# Recognition of an addiction module antidote protein by a minibinder

A helical surface that mixes carboxylates with aromatic and aliphatic side chains poses two problems: a partner must cover the nonpolar groups and compensate any charge it takes out of water. The target here, an addiction module antidote protein from Pseudomonadota (possibly one domain of it), presents such a surface to an 83-residue minibinder. No binder described here has been made or assayed; structures and outcomes alike are computed.

Target sequence: MTTKTTQFDVQAHLQTDEDCRLFLEAVFEDGGDDVSYIAQAIGEVVRARGMMQLARETGLSRESLYRALSAEGNPSFATVLKVMHALGMQLTPTAA

Starting binder: MEEEFYVPIRGSTPEEAPEELRELLRELLDYLERDLGAEVEAVEVREGFAHVFYRDEDGERYLIIVRYIPGDPPVFRIRVYRL

Every edit is to the binder, and each candidate is compared with the parent sequence, the best design up to that point.

1. Glutamate 41 to phenylalanine accompanies arginine 67 to tyrosine. Glu41 hydrogen-bonds to target His13, while Arg67 forms salt bridges with target Asp30 and Asp34. The variant is predicted to bind worse. Phe41 still meets His13 and Tyr67 hydrogen-bonds to Asp34, but both salt bridges vanish, as does a backbone bond from binder Val43 to target Thr5. Lost charge pairing is a plausible cause.

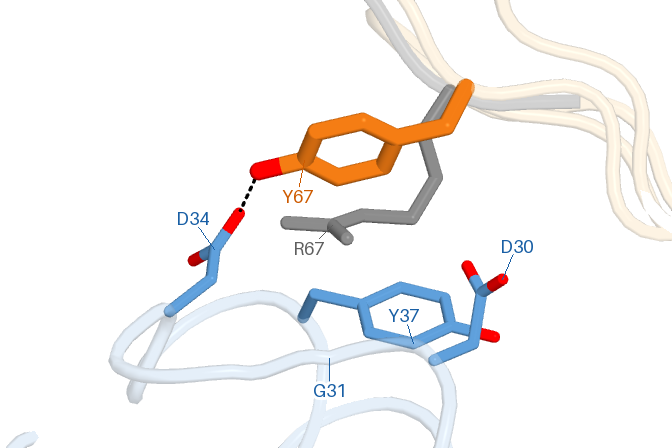
Arginine 67 to tyrosine beside target Asp30, Asp34 and Tyr37, with the old side chain gray, the new one orange and target residues blue. Each close-up shows one of several predicted models, with close polar atoms joined by dashes; a bond that most other predictions lack is treated as absent in the text.

2. Arginine 22 to glutamine and leucine 83 to isoleucine alter contacts with target Met1 and Leu22, respectively. Predicted binding is about equal to the parent's. Gln22 only grazes Met1, while Ile83 retains Leu22, suggesting that either aliphatic isomer serves. Neither edit is kept.

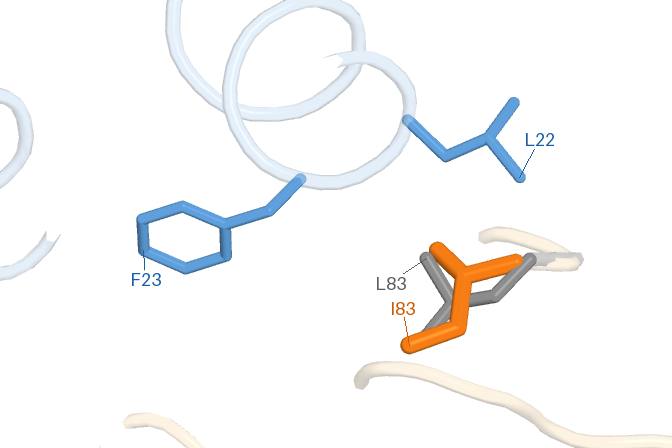
Leucine 83 to isoleucine, with target Leu22 and Phe23.

3. Methionine 1 to arginine is paired with alanine 42 to isoleucine. Met1 brushes target Glu29, and Ala42 rests on target Asp9. Computed binding moves downward. Arg1 gains no salt bridge, and Ile42 meets target His13 instead of Asp9; the branched side chain may fit this spot poorly.

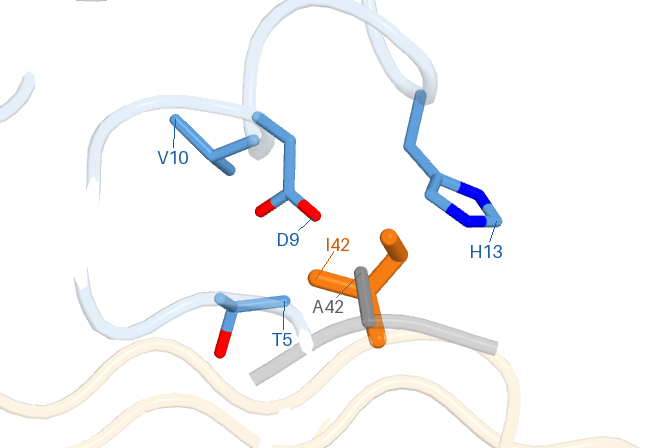
Alanine 42 to isoleucine, with target Asp9, Val10 and His13.

4. Arginine 22 to methionine comes with histidine 51 to phenylalanine. Arg22 touches target Met1; His51 lies against target Phe23 and Tyr37, hydrogen-bonding to the latter. The edits weaken predicted binding. Met22 makes little contact. Phe51 adds target Val27 and Ala41 but cannot keep the hydrogen bond, and binder residues 41 to 43 lose interactions. Extra nonpolar contact apparently fails to repay these losses.

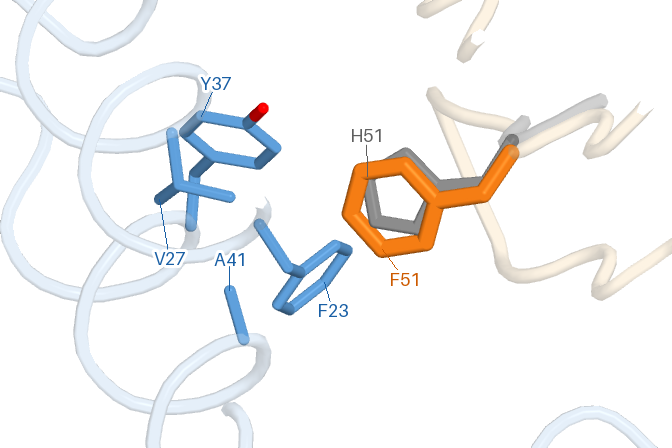
Histidine 51 to phenylalanine, with target Phe23, Val27, Tyr37 and Ala41.

5. The edits are glutamate 41 to leucine, valine 43 to histidine and arginine 79 to asparagine. The old residues engage target His13, Thr3 and Thr5, and Asp30, respectively. This candidate ranks above the parent in predicted binding and replaces it. Leu41 lies against His13, His43 skims target Thr6, Gln7 and Val10, and Asn79 trades a salt bridge for a hydrogen bond to Asp30. Since binder Arg67 and Arg77 already pair with that carboxylate, a third cation may be superfluous, though no edit is isolated.

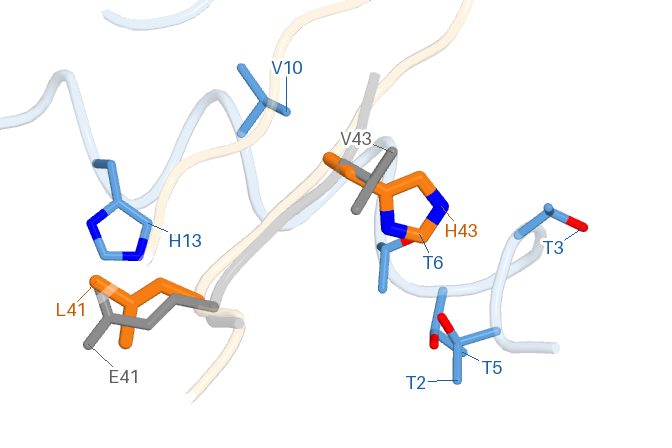
Valine 43 to histidine and glutamate 41 to leucine, with target Thr5, Thr6, Val10 and His13.

6. Alanine 42 to proline and leucine 63 to glycine affect contacts with target Asp9 and Val10, and with target Phe23, respectively. Under these edits, predicted binding is far worse. No reliable bound arrangement emerges. Proline removes a backbone NH and glycine a nonpolar side chain, and either could destabilize the binder's sheet.

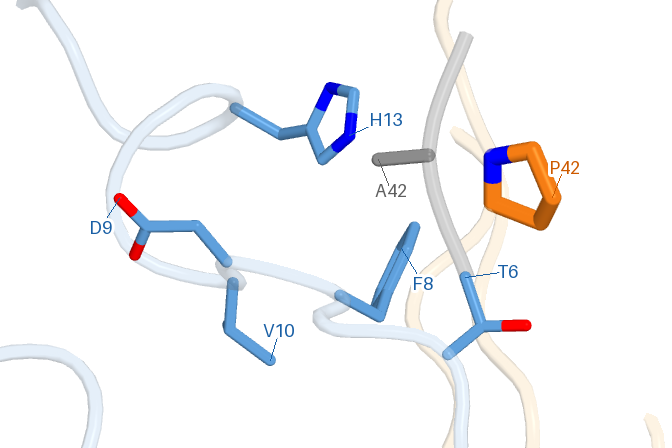
Alanine 42 to proline, with target Asp9, Val10 and His13.

7. Phenylalanine 49 to histidine joins histidine 51 to arginine. Both original rings contact target Tyr37, with Phe49 also reaching target Gln40 and His51 target Phe23. The variant is expected to bind far worse. Its placement is uncertain, but added polarity and charge probably suit this aromatic patch badly.

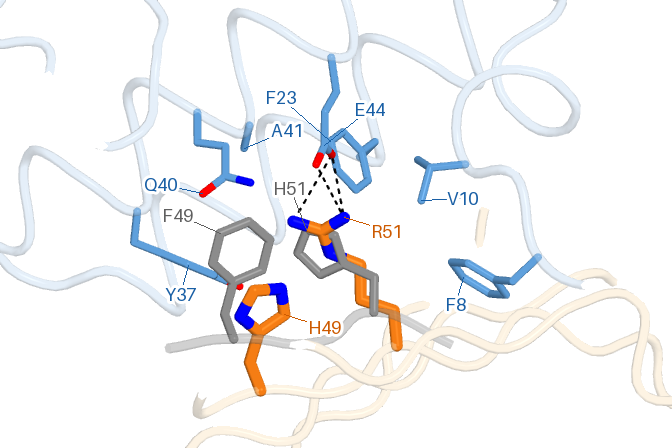
Histidine 51 to arginine and phenylalanine 49 to histidine, with target Phe23, Tyr37 and Gln40.

8. Methionine 1 to proline and glutamate 47 to isoleucine alter two loop residues. Met1 grazes target Glu29, and Glu47 has no persistent partner. Predicted binding exceeds the parent's, and both edits carry forward. Contacts at these positions are unchanged and do not explain the gain. Removing a carboxylate might ease repulsion from the acidic target.

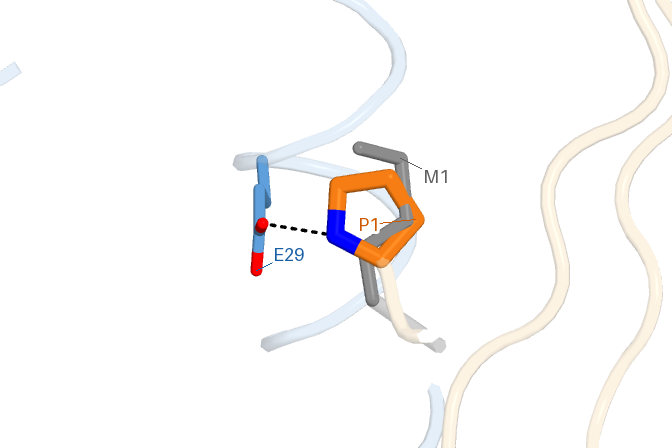
Methionine 1 to proline, with target Glu29.

9. Arginine 61 to histidine, arginine 77 to lysine and tyrosine 81 to serine come together. The arginines pair with target Asp19 and Asp30, respectively; Tyr81 covers target Ala26 and Glu29 and hydrogen-bonds to Asp30. Computed binding falls steeply. The complex is not dependably modelled. Histidine is mostly neutral and serine lacks tyrosine's reach, so several interactions may fail together.

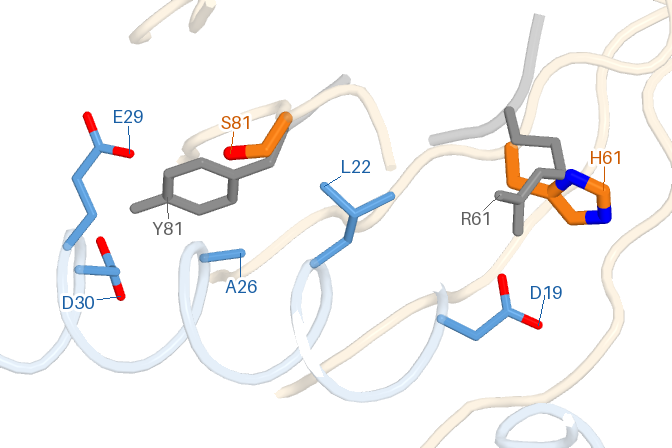
Tyrosine 81 to serine and arginine 61 to histidine, with target Asp19, Ala26, Glu29 and Asp30.

10. Glutamate 44 to glutamine accompanies phenylalanine 53 to glutamate. Binder Glu44 touches target Val10 and the like-charged target Glu44, while Phe53 covers target Val10 and Phe23. The pair weakens modelled binding. Gln44 turns the repulsion into a hydrogen bond, but Glu53 merely grazes target His13. Lost nonpolar cover probably outweighs the electrostatic relief.

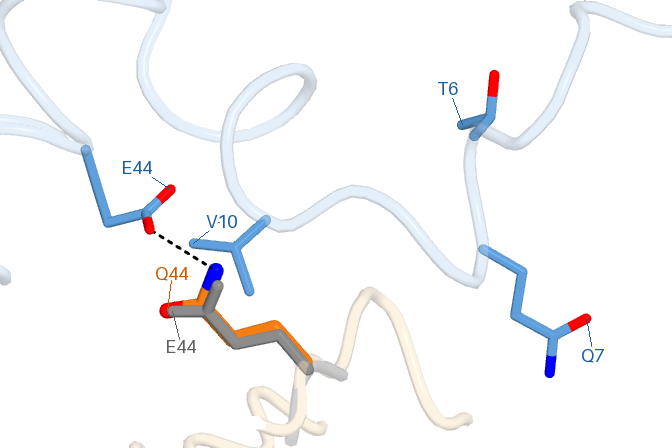
Glutamate 44 to glutamine, with target Val10 and Glu44.

11. The edits are leucine 24 to valine, histidine 43 to valine and isoleucine 65 to leucine. Leu24 has no lasting target contact, His43 skims the target's N-terminal region, and Ile65 meets target Ala26, Asp30 and Tyr37. The candidate ranks below the parent in predicted binding. Val24 and Val43 offer little contact, and Leu65 loses Tyr37, suggesting that branching geometry matters here.

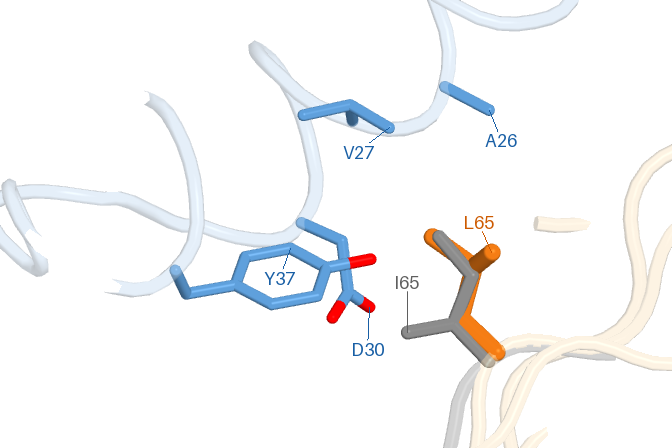
Isoleucine 65 to leucine, with target Ala26, Asp30 and Tyr37.

12. Phenylalanine 53 to methionine, arginine 67 to asparagine and leucine 83 to phenylalanine are combined. The old residues engage target Val10 and Phe23, Asp30 and Asp34, and Leu22, respectively. With these edits, expected binding is much poorer. The binding mode is unresolved. Short, neutral asparagine cannot form two salt bridges, although the other edits may contribute.

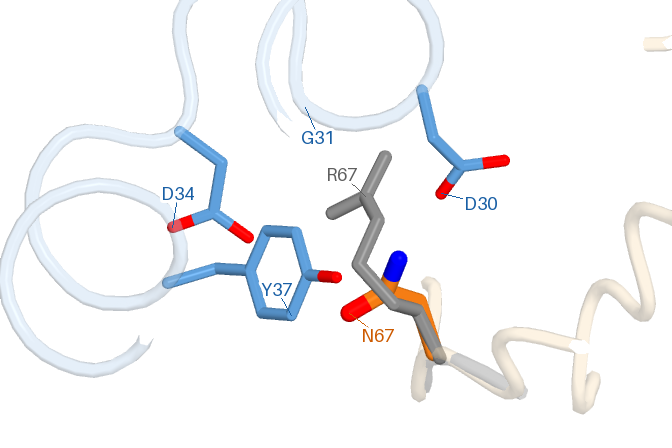
Arginine 67 to asparagine, superimposed on the parent's pose, with target Asp30, Asp34 and Tyr37.

13. Histidine 51 to lysine and tyrosine 81 to arginine replace rings that hydrogen-bond to target Tyr37 and Asp30, respectively. The variant is predicted to bind far worse. No trustworthy orientation is found. Even on an acidic target, flexible cations seem poor substitutes for rings that both pack and hydrogen-bond.

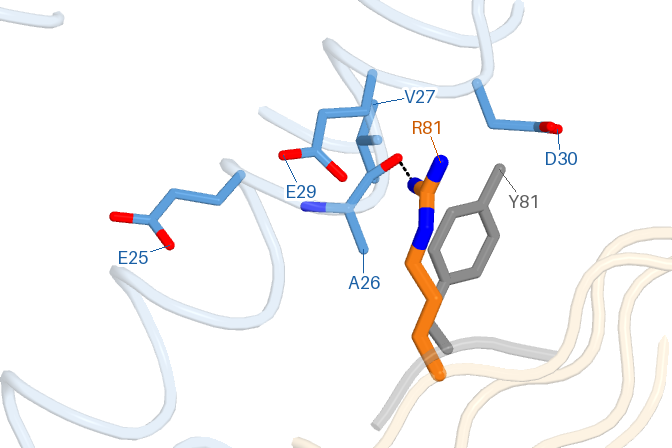
Tyrosine 81 to arginine, with target Ala26, Glu29 and Asp30.

14. Leucine 25 to tryptophan joins phenylalanine 49 to leucine and arginine 67 to serine. Leu25 has no regular target partner, Phe49 meets target Tyr37 and Gln40, and Arg67 bridges target Asp30 and Asp34. Predicted binding lies far below the parent's. The binder shifts: Trp25 finds no steady contact, Leu49 keeps only Tyr37, and Ser67 only a bond to the Asp30 backbone. Binder Arg46 abandons target Glu44 for Asp34, perhaps filling the vacancy.

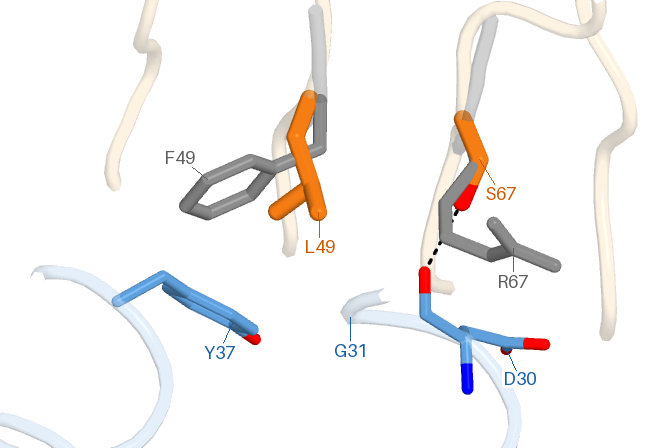
Arginine 67 to serine and phenylalanine 49 to leucine, with the parent overlaid on the new pose beside target Asp30, Gly31 and Tyr37.

15. Arginine 67 to tyrosine comes with arginine 77 to histidine. Both arginines bind the side chain and backbone of target Asp30. Computed binding drops sharply. Tyr67 hydrogen-bonds to target Asp34 and His77 scarcely reaches Asp30, which is left without a salt bridge, probably at considerable cost.

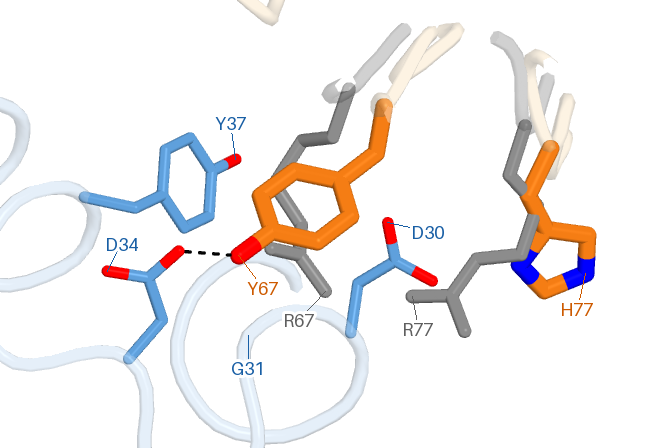
Arginine 67 to tyrosine and arginine 77 to histidine, with target Asp30, Asp34 and Tyr37.

16. The edits are leucine 25 to proline, leucine 41 to arginine and leucine 63 to phenylalanine. Leu25 lies outside the interface, Leu41 meets target His13, and Leu63 target Phe23. Together they greatly weaken predicted binding. The docking is indeterminate. Proline may break the binder's helix, so little can be concluded about the other positions.

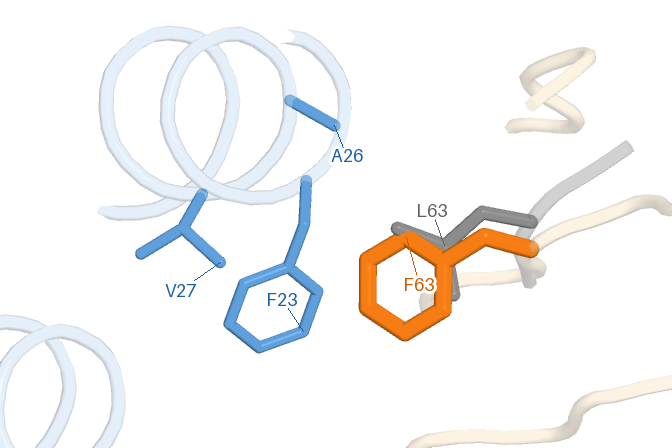
Leucine 63 to phenylalanine, with target Phe23, Ala26 and Val27.

17. Phenylalanine 49 to arginine is paired with arginine 67 to valine. Phe49 lies on target Tyr37 and Gln40, while Arg67 pairs with target Asp30 and Asp34. The candidate ranks far below the parent in modelled binding. Arg49 takes over both salt bridges, but Val67 hardly reaches Asp30 and binder Ile65 loses Tyr37. Charge pairing alone seems insufficient without the original packing and backbone hydrogen bond.

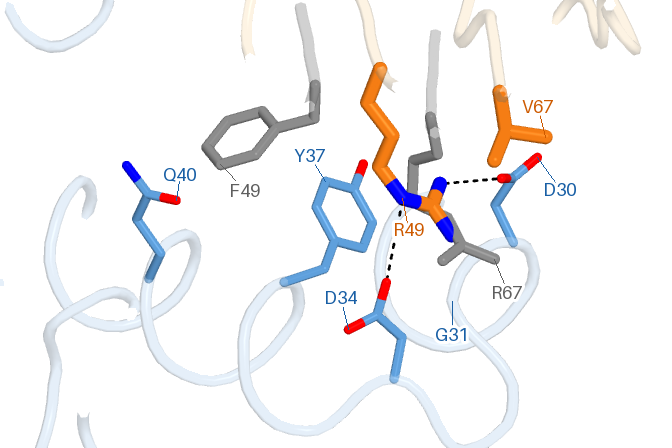
Phenylalanine 49 to arginine and arginine 67 to valine, with target Asp30, Asp34, Tyr37 and Gln40.

18. Arginine 61 to aspartate, leucine 63 to tyrosine and arginine 67 to lysine alter the partners of target Asp19, Phe23 and the Asp30–Asp34 pair, respectively. Under these edits, predicted binding is far worse. No convincing complex results. Asp61 would face a like charge, Tyr63 may crowd Phe23, and lysine lacks arginine's broad hydrogen-bonding group.

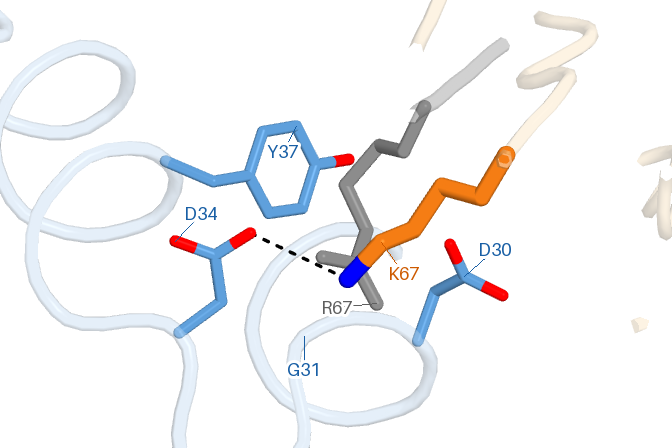
Arginine 67 to lysine, with target Asp30, Asp34 and Tyr37.

19. Arginine 46 to histidine accompanies asparagine 79 to arginine. Arg46 pairs with target Glu44 near the like-charged target Arg47, and Asn79 hydrogen-bonds to target Asp30. The variant is expected to bind worse. His46 retains only a hydrogen bond to Glu44, while Arg79 regains its salt bridge. The lost ion pair, cation crowding around Asp30, or both may be responsible.

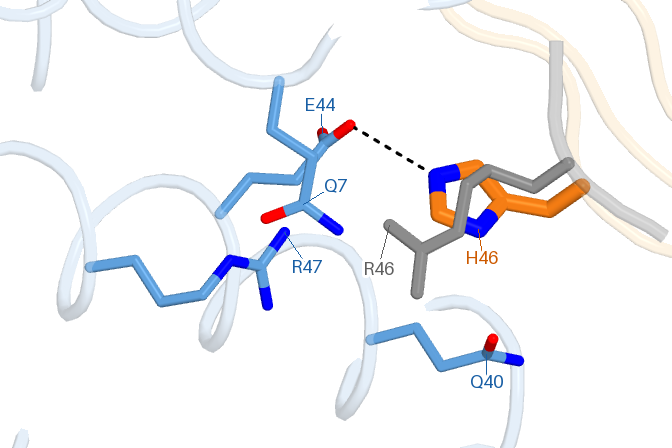
Arginine 46 to histidine, with target Gln40, Glu44 and Arg47.

The best design is candidate 8, which carries Pro1, Leu41, His43, Ile47 and Asn79. Its interface is modelled with confidence, and it is predicted to bind far better than the starting binder.

Final binder: PEEEFYVPIRGSTPEEAPEELRELLRELLDYLERDLGAEVLAHEVRIGFAHVFYRDEDGERYLIIVRYIPGDPPVFRINVYRL

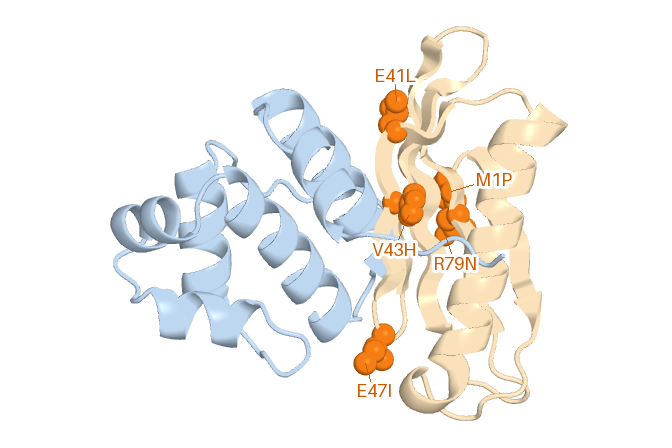
The final complex, with the target pale blue, the binder pale orange and side chains that differ from the start as orange spheres.

Because edits come in groups, preferences at single positions remain inferences. The predictions favor a binder sheet that surrounds target Asp30 with Arg67, Arg77 and the neutral hydrogen-bonding Asn79 and Tyr81. Arg67 also reaches target Asp34, while Arg61 and Arg46 pair with target Asp19 and Glu44. Over target Phe23 and Tyr37, they favor aromatic Phe49 and Phe53, aliphatic Leu63 and Ile65, and a hydrogen-bonding ring in His51. Near target Val10 and His13, Leu41 and a small Ala42 suit the modelled interface, and either leucine or isoleucine at binder position 83 covers target Leu22.

The predictions disfavor replacing Arg67, even with its salt bridges supplied from elsewhere, putting charges in place of the interface rings, and introducing proline or glycine into the binder's helix or strands.